The target is a bacterial replication protein.

Target sequence (its residues appear below without a prefix): MTDVDNQKQDGRVRNWSWIVYPDSAPENWRSILDETGEKWIESPLHDKDINETTNEIKKPHWHIIVSFKNKKSYEQALDIAKPLHSPDPI

Starting antibody Fv (heavy chain H: and light chain L:, each numbered sequentially): VH: QVQLVQSGAEVKKPGASVKLSCKASGYTFTDYYIHWVRQAPGQSLEWLGWIDPEDGDTQYSQKFQDRVTITRDTSARTSYMELSSLRSGDTAVYFCARSDFPGSPSILNYWGKGTLVTVSS VL: DIQMTQSPDSLAVSLGERATINCKSSQSLYDEDSKLNYLAWYQQKPGQPPKVLIYWGSYRASGVPDRFSASGSGTDFTLTISSLQAADVAVYYCHQGRSLPFTFGQGTKVEIK

Folding the sequences together gives this model.
Amino acid sequence: MTDVDNQKQDGRVRNWSWIVYPDSAPENWRSILDETGEKWIESPLHDKDINETTNEIKKPHWHIIVSFKNKKSYEQALDIAKPLHSPDPI
Amino acid sequence: QVQLVQSGAEVKKPGASVKLSCKASGYTFTDYYIHWVRQAPGQSLEWLGWIDPEDGDTQYSQKFQDRVTITRDTSARTSYMELSSLRSGDTAVYFCARSDFPGSPSILNYWGKGTLVTVSS
Amino acid sequence: DIQMTQSPDSLAVSLGERATINCKSSQSLYDEDSKLNYLAWYQQKPGQPPKVLIYWGSYRASGVPDRFSASGSGTDFTLTISSLQAADVAVYYCHQGRSLPFTFGQGTKVEIK
Repeated sequence: MTDVDNQKQDGRVRNWSWIVYPDSAPENWRSILDETGEKWIESPLHDKDINETTNEIKKPHWHIIVSFKNKKSYEQALDIAKPLHSPDPI
Repeated sequence: QVQLVQSGAEVKKPGASVKLSCKASGYTFTDYYIHWVRQAPGQSLEWLGWIDPEDGDTQYSQKFQDRVTITRDTSARTSYMELSSLRSGDTAVYFCARSDFPGSPSILNYWGKGTLVTVSS
Repeated sequence: DIQMTQSPDSLAVSLGERATINCKSSQSLYDEDSKLNYLAWYQQKPGQPPKVLIYWGSYRASGVPDRFSASGSGTDFTLTISSLQAADVAVYYCHQGRSLPFTFGQGTKVEIK
């Protein structure tokens, strides 16, 4: 058990994560996140990860965590991920 | 400015209970977990548990789960920690603390000044 | 429970010199989903609460001077004070936030030589 997963009573949680691709995200994607007013953090760029299905290197990407001040549903988190042109949030 | 103001020192006898308070100001109380951490004289820090003030959900250290209760009063912006069946080994400074990250409570950025609880016969 | 072991227990360093503190956890603090190490470093001076210096293994908290840096991943972590100052005399604790209950190292007392 980790501290980030302890609040999943009704599918609403404070921490949501996404992948952001340099190839598809808007140039100002960090500003888009900043404008939400929520705390967030990005990983170092991941450019060596392997796609297990194709055995090829995945497209370069960042892992993003947003720590919402109020618990958010999947649909609410998806509304933040869409402007980033990101896959579905986790 | 985030501030956590803790209740005053307590002297208790073995077998008694103590209920400490931690009043928060300078932020929206329900947005962040409150943690309780103690430190016996000359020793390291020991985590007791946390509460999410939004819904009152708690997690406790297994060591203390039978004796510790953490609660909150949202209208008073206050968290409480009650420790029962006190023994001399419970003599410590008791801190409350809060993270800067609402969903990642493991990082304790803001601390109260602590409350000394002395358990002596 | 995850055991956190620091070395050394105490350290005397001349002003302006480097202080290095090591922390070892009994289990990995690296989380594959977040790609973070759930390791923090706290500074505590007498009569005061702890103050977070470093979180997630290497991120410096707001207002913490550049002379504090940290590295490591998994089970082995290091806090470095590049040029010790008088204000850095304190006890330093590592802390894991990966698994409940959260646990702290036994502390390292840093003094001026």

All structures and binding effects here are computed rather than measured, and they may be mistaken.

What does H:G103L do in CDR-H3? The backbone of H:Gly103 hydrogen-bonds to Asn15 and Ser67, on the target's strands.

Prediction: The mutant scores far below the starting design, which remains the incumbent, and cannot be placed reliably on the target. Glycine probably lets the loop approach more closely, or bend more sharply, than leucine allows.

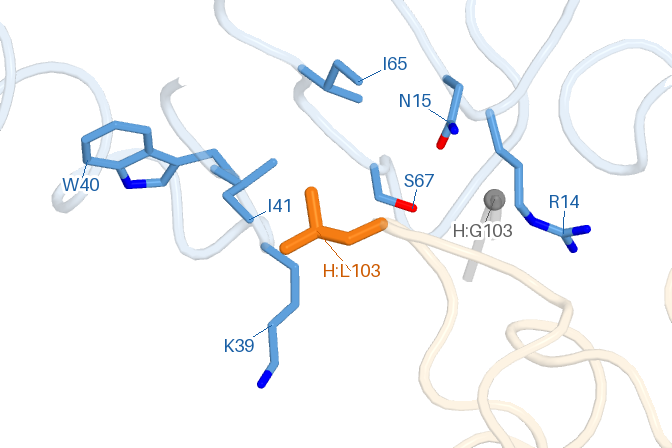
H:G103L overlaid on the incumbent's pose near Asn15 and Ser67, with old side chains gray, new ones orange and target residues blue. In every panel, a dashed line is a polar contact in that particular model; the text follows the consensus of the predictions, so the two can differ.

How does H:D31Y fare in CDR-H1? H:Asp31 rests against Lys69, in a target loop.

Prediction: The mutation is expected to hurt, and the binding geometry becomes uncertain. A small acid plausibly suits this positively charged neighborhood better than a bulky neutral ring.

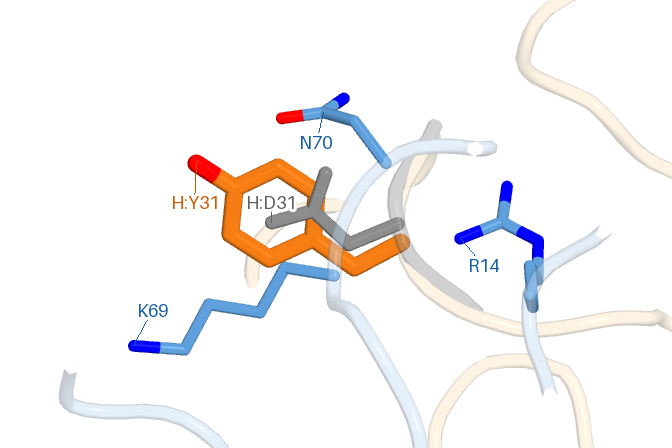
H:D31Y with Arg14, Lys69 and Asn70.

What about H:P102L in CDR-H3? H:Pro102 lies along Ser67, Phe68 and Lys69.

Prediction: Binding is predicted to weaken sharply, with no dependable pose. Leucine is also nonpolar, but it lacks the compact ring that probably holds this loop in shape.

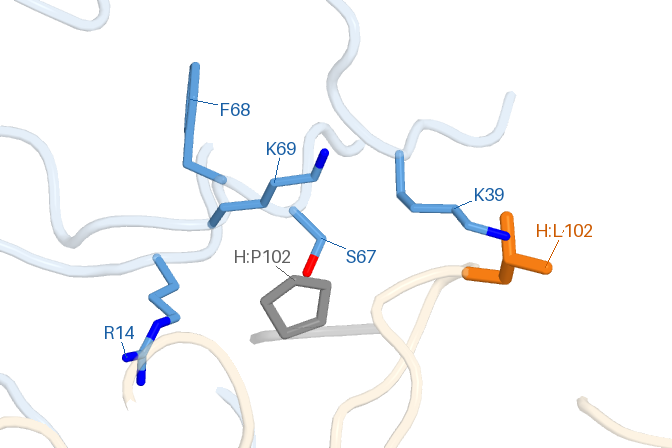
H:P102L overlaid on the incumbent's pose beside Ser67, Phe68 and Lys69.

What comes of H:W50L/L:S34V? H:Trp50 in CDR-H2 only grazes Gln7, and L:Ser34 in CDR-L1 just reaches Ile65.

Prediction: This mutant scores above the incumbent and replaces it. L:Val34 settles against Ile65, while H:Leu50 brushes Val4. H:Tyr33 gains contact with Val4 and Arg14, and the H:Asp31 backbone bonds to Arg14, though H:Ser104 loses its hydrogen bond to Asn15. Valine is a natural partner for isoleucine, but either mutation could account for the gain.

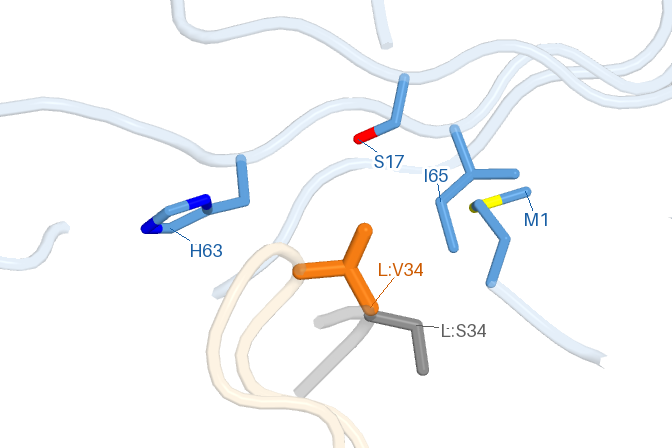
L:S34V with His63 and Ile65.

What happens with H:D100G in CDR-H3? H:Asp100 formed a salt bridge with Lys39 at the start, but in the incumbent the two hardly meet.

Prediction: The mutant falls far below the incumbent, and its placement is unreliable. So faint a contact does not explain this; glycine may loosen the loop or remove a useful negative charge.

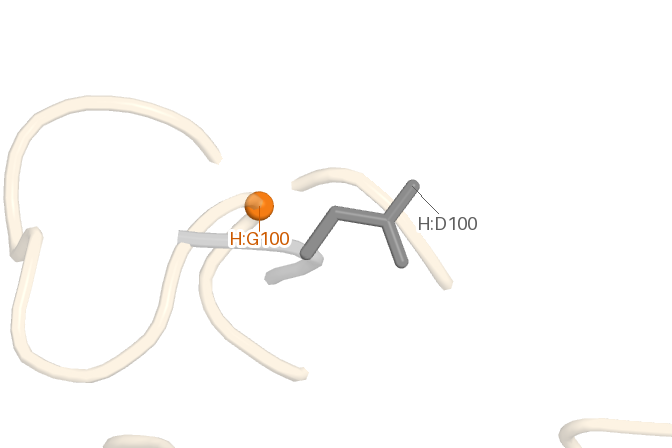
H:D100G, with no target residue near enough to draw.

How does CDR-H2 respond to H:D55Q/H:D57S? Both aspartates form salt bridges with Lys71, in a target loop.

Prediction: The pair is expected to hurt badly, and no convincing complex emerges. Glutamine and serine can hydrogen-bond but cannot balance lysine's charge, a likely cause, although their separate effects are unknown.

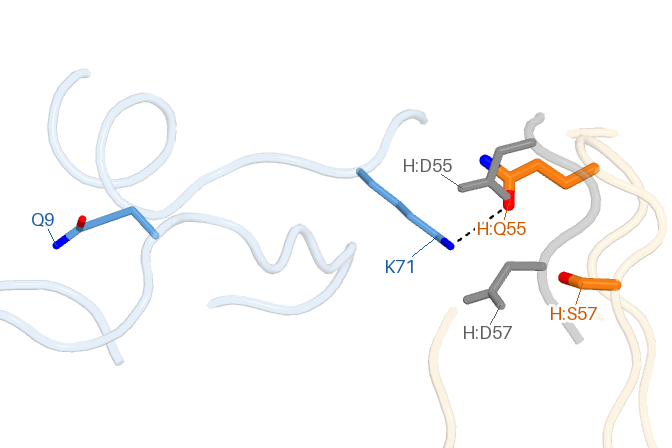
H:D55Q/H:D57S with Gln9 and Lys71.

What does L:V34M change? The incumbent's L:Val34 sits against Ile65.

Prediction: Binding is predicted to strengthen greatly, and this mutant becomes the incumbent. L:Met34 keeps Ile65 and extends across Ile41, Glu42, Ser43 and His63. Its long, flexible, nonpolar side chain seems to fill a patch on the strands that valine cannot span. Next door, L:Asp33 gains a backbone hydrogen bond to His46 and contact with His63, and L:Lys35 meets Pro44, while H:Glu54 gives up its salt bridge to Arg14.

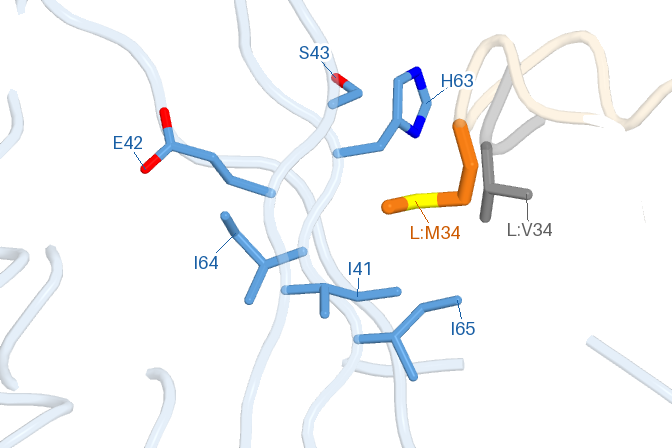
L:V34M with Ile41, Glu42, Ser43, His63 and Ile65, the earlier binder overlaid on the mutant's pose.

Where does H:F101M/L:D33N land? H:Phe101 in CDR-H3 leans on Lys39 and Ile41, while L:Asp33 touches His63 and bonds to His46 through its backbone.

Prediction: It scores about level with the incumbent, which stays. H:Met101 keeps Lys39 but lets go of Ile41, and L:Asn33 preserves the aspartate's contacts. A backbone bond needs no side-chain charge, which may explain the tolerance at L:33.

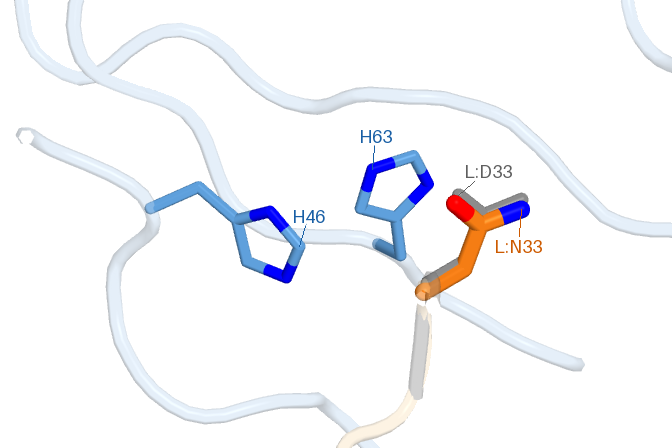
L:D33N with His46 and His63.

And H:F101Y/H:G103K? H:Phe101 contacts Lys39 and Ile41, and the H:Gly103 backbone bonds to Ser67.

Prediction: A large loss of binding is expected. H:Tyr101 shifts to Ser67, and H:Lys103 finds no stable partner. The earlier leucine result points to crowding at H:103, though tyrosine may share the blame.

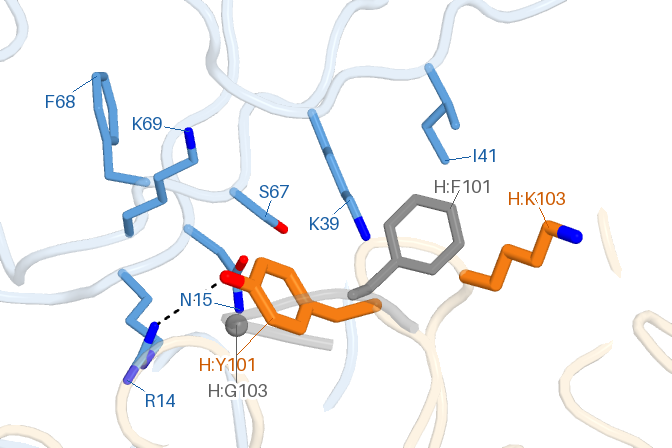
H:F101Y/H:G103K with Lys39, Ile41 and Ser67.

What follows from H:D52N in CDR-H2? H:Asp52 forms salt bridges with both Arg14 and Lys71.

Prediction: The mutant scores far below the incumbent. The antibody adopts a different pose, in which H:Asn52 makes no lasting contact with the target. Asparagine is nearly the same size as aspartate, so the negative charge is very likely what matters.

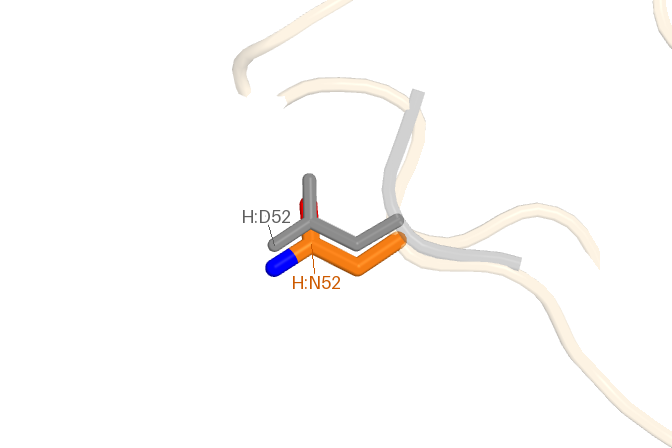
H:D52N, with the earlier binder overlaid on the mutant's pose and no target residue near enough to draw.

What is the effect of H:D31L/L:M34K? H:Asp31 touches Lys69 and bonds to Arg14 through its backbone, while L:Met34 covers the patch around Ile41 and Ile65.

Prediction: These mutations are expected to hurt severely, leaving the pose unresolved. Lysine has methionine's reach but would press a charge against nonpolar residues, and leucine removes an acid beside basic ones. Either could be responsible.

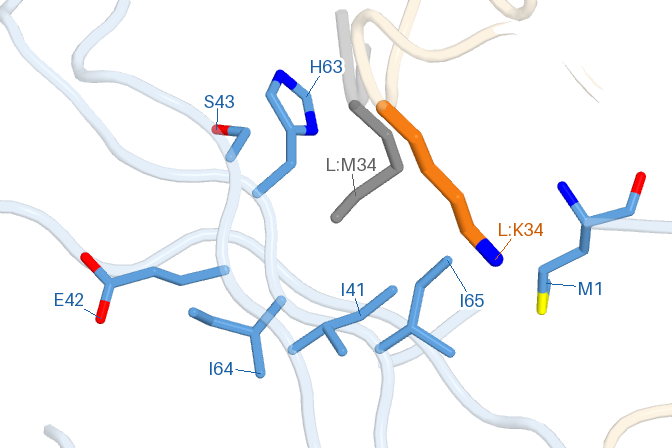
L:M34K overlaid on the incumbent's pose near Ile41, His63 and Ile65.

How about H:S104R/L:S99T? H:Ser104 in CDR-H3 lightly brushes Asn15 and Ser67, and L:Ser99 in CDR-L3 does the same to Asp3.

Prediction: Computed binding is essentially unchanged, so the incumbent stands. H:Arg104 skims Ile41 and L:Thr99 stays marginal at Asp3. H:Pro102 gains contacts with Arg14 and Asn15 as H:Asp31 loses its own with Arg14 and Lys69, possibly an even trade.

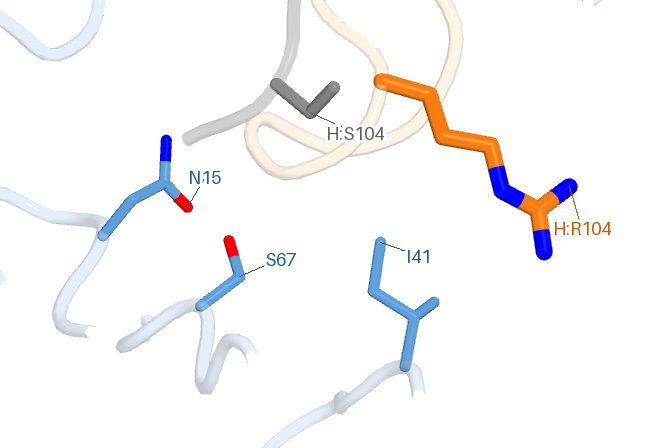
H:S104R with Asn15, Ile41 and Ser67.

What does H:D55N/H:S104G bring? H:Asp55 lies against Lys71 in a salt bridge, whereas H:Ser104 is only loosely in touch with Asn15 and Ser67.

Prediction: The mutant scores below the incumbent. H:Asn55 scarcely reaches Lys71, and H:Asp57 loses its bridge to that lysine too, although H:Glu54 regains Arg14. H:Gly104 remains peripheral. The missing charge is the likelier cause, but it is not tested alone.

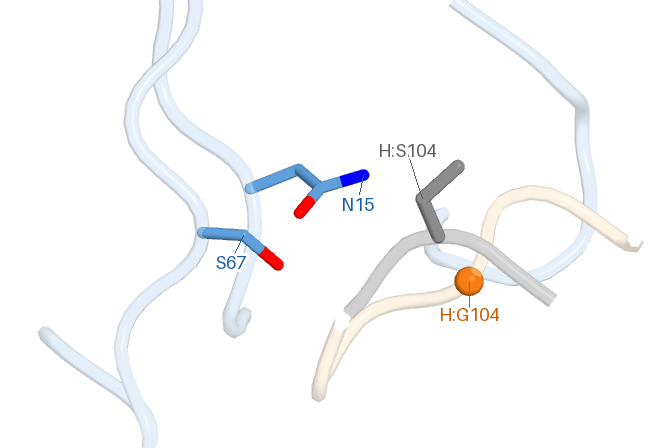
H:S104G with Asn15 and Ser67.

How does H:D31T/H:D55E compare? H:Asp31 engages Arg14 and Lys69, and H:Asp55 pairs with Lys71.

Prediction: Much weaker binding is predicted. H:Thr31 keeps Lys69 but loses the backbone bond to Arg14. H:Glu55 bridges to Arg12 instead of Lys71, and H:Glu54 pairs with Arg14. Charge alone may be insufficient at H:55 if the longer side chain points it elsewhere, though threonine could also contribute to the drop.

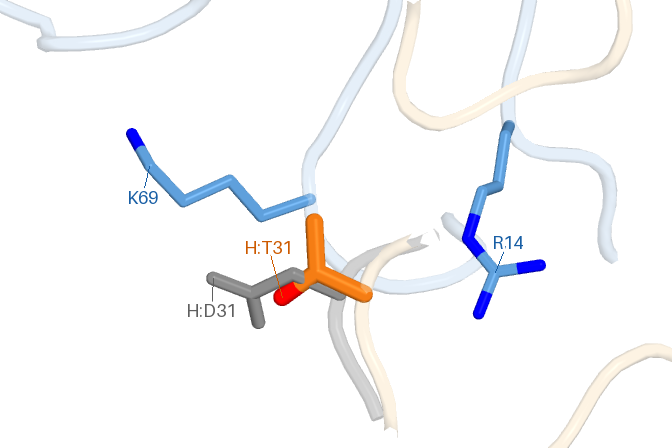
H:D31T with Arg14 and Lys69.

What happens with L:Y38M in CDR-L1? L:Tyr38 rests on Met1 and Thr2 and hydrogen-bonds to the Met1 backbone.

Prediction: The mutant roughly ties with the incumbent and is not kept. L:Met38 still touches Met1 but loses the hydrogen bond. CDR-L3 trades bonds to Asp3 for one to Thr2, and L:Trp56 picks up Met1, suggesting that the target's N-terminus can settle in more than one way.

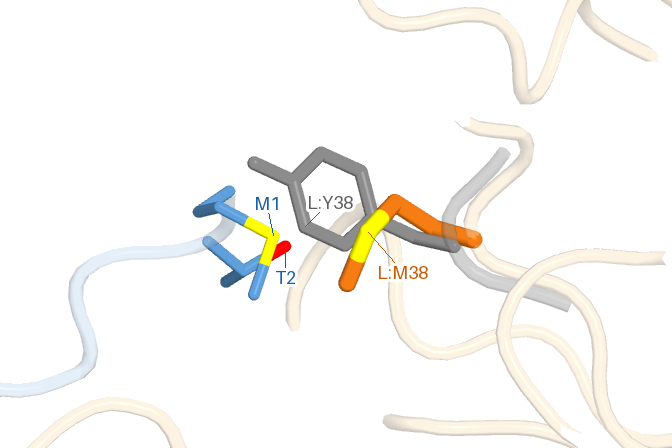
L:Y38M with Met1 and Thr2.

What does L:D33E do? L:Asp33 sits against His63, with its backbone bonded to His46.

Prediction: It is expected to make no real difference, and the incumbent stays. L:Glu33 keeps the same contacts, as asparagine did, consistent with a position that works largely through its backbone.

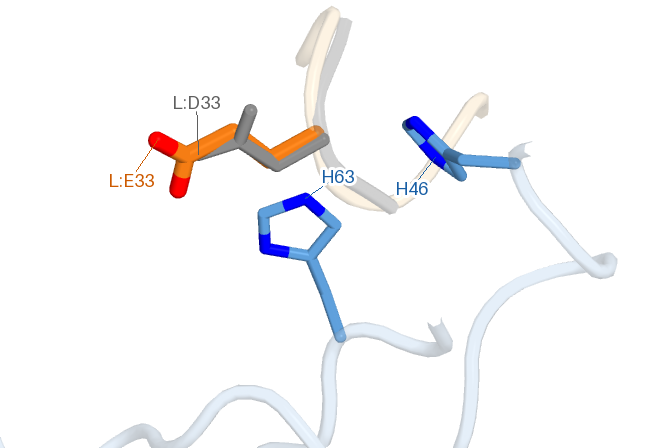
L:D33E with His46 and His63.

The best design overall carries H:W50L/L:S34M, with the methionine reached by way of valine. It scores far above the start, and its modelled interface is moderately confident.

Final sequence: VH: QVQLVQSGAEVKKPGASVKLSCKASGYTFTDYYIHWVRQAPGQSLEWLGLIDPEDGDTQYSQKFQDRVTITRDTSARTSYMELSSLRSGDTAVYFCARSDFPGSPSILNYWGKGTLVTVSS VL: DIQMTQSPDSLAVSLGERATINCKSSQSLYDEDMKLNYLAWYQQKPGQPPKVLIYWGSYRASGVPDRFSASGSGTDFTLTISSLQAADVAVYYCHQGRSLPFTFGQGTKVEIK

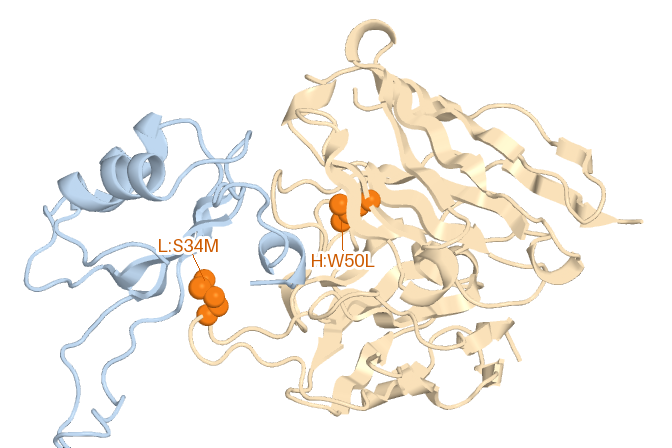
The final complex, with the target pale blue, the antibody pale orange and side chains that differ from the start as orange spheres.

The predictions favor a long, uncharged, nonpolar side chain at L:34, where methionine covers the strand surface around Ile41, His63 and Ile65. They also favor short acids facing the target's basic loops: H:Asp52 for Arg14 and Lys71, H:Asp55 and H:Asp57 for Lys71, and H:Asp31 near Lys69. The evidence is clearest for H:Asp52, since H:55 and H:57 change only in pairs of mutations. In CDR-H3, H:Pro102 and H:Gly103 appear to fit the loop against Ser67, and H:Asp100 is worth keeping despite its faint contact.

There is more freedom at L:33, L:38, L:99 and H:104, and methionine seems acceptable at H:101, though none of these offers a predicted gain. The changes to avoid are neutralizing the CDR-H2 aspartates, replacing H:Asp31, adding bulk at H:102 or H:103, and probably lengthening H:55 or placing a charge at L:34.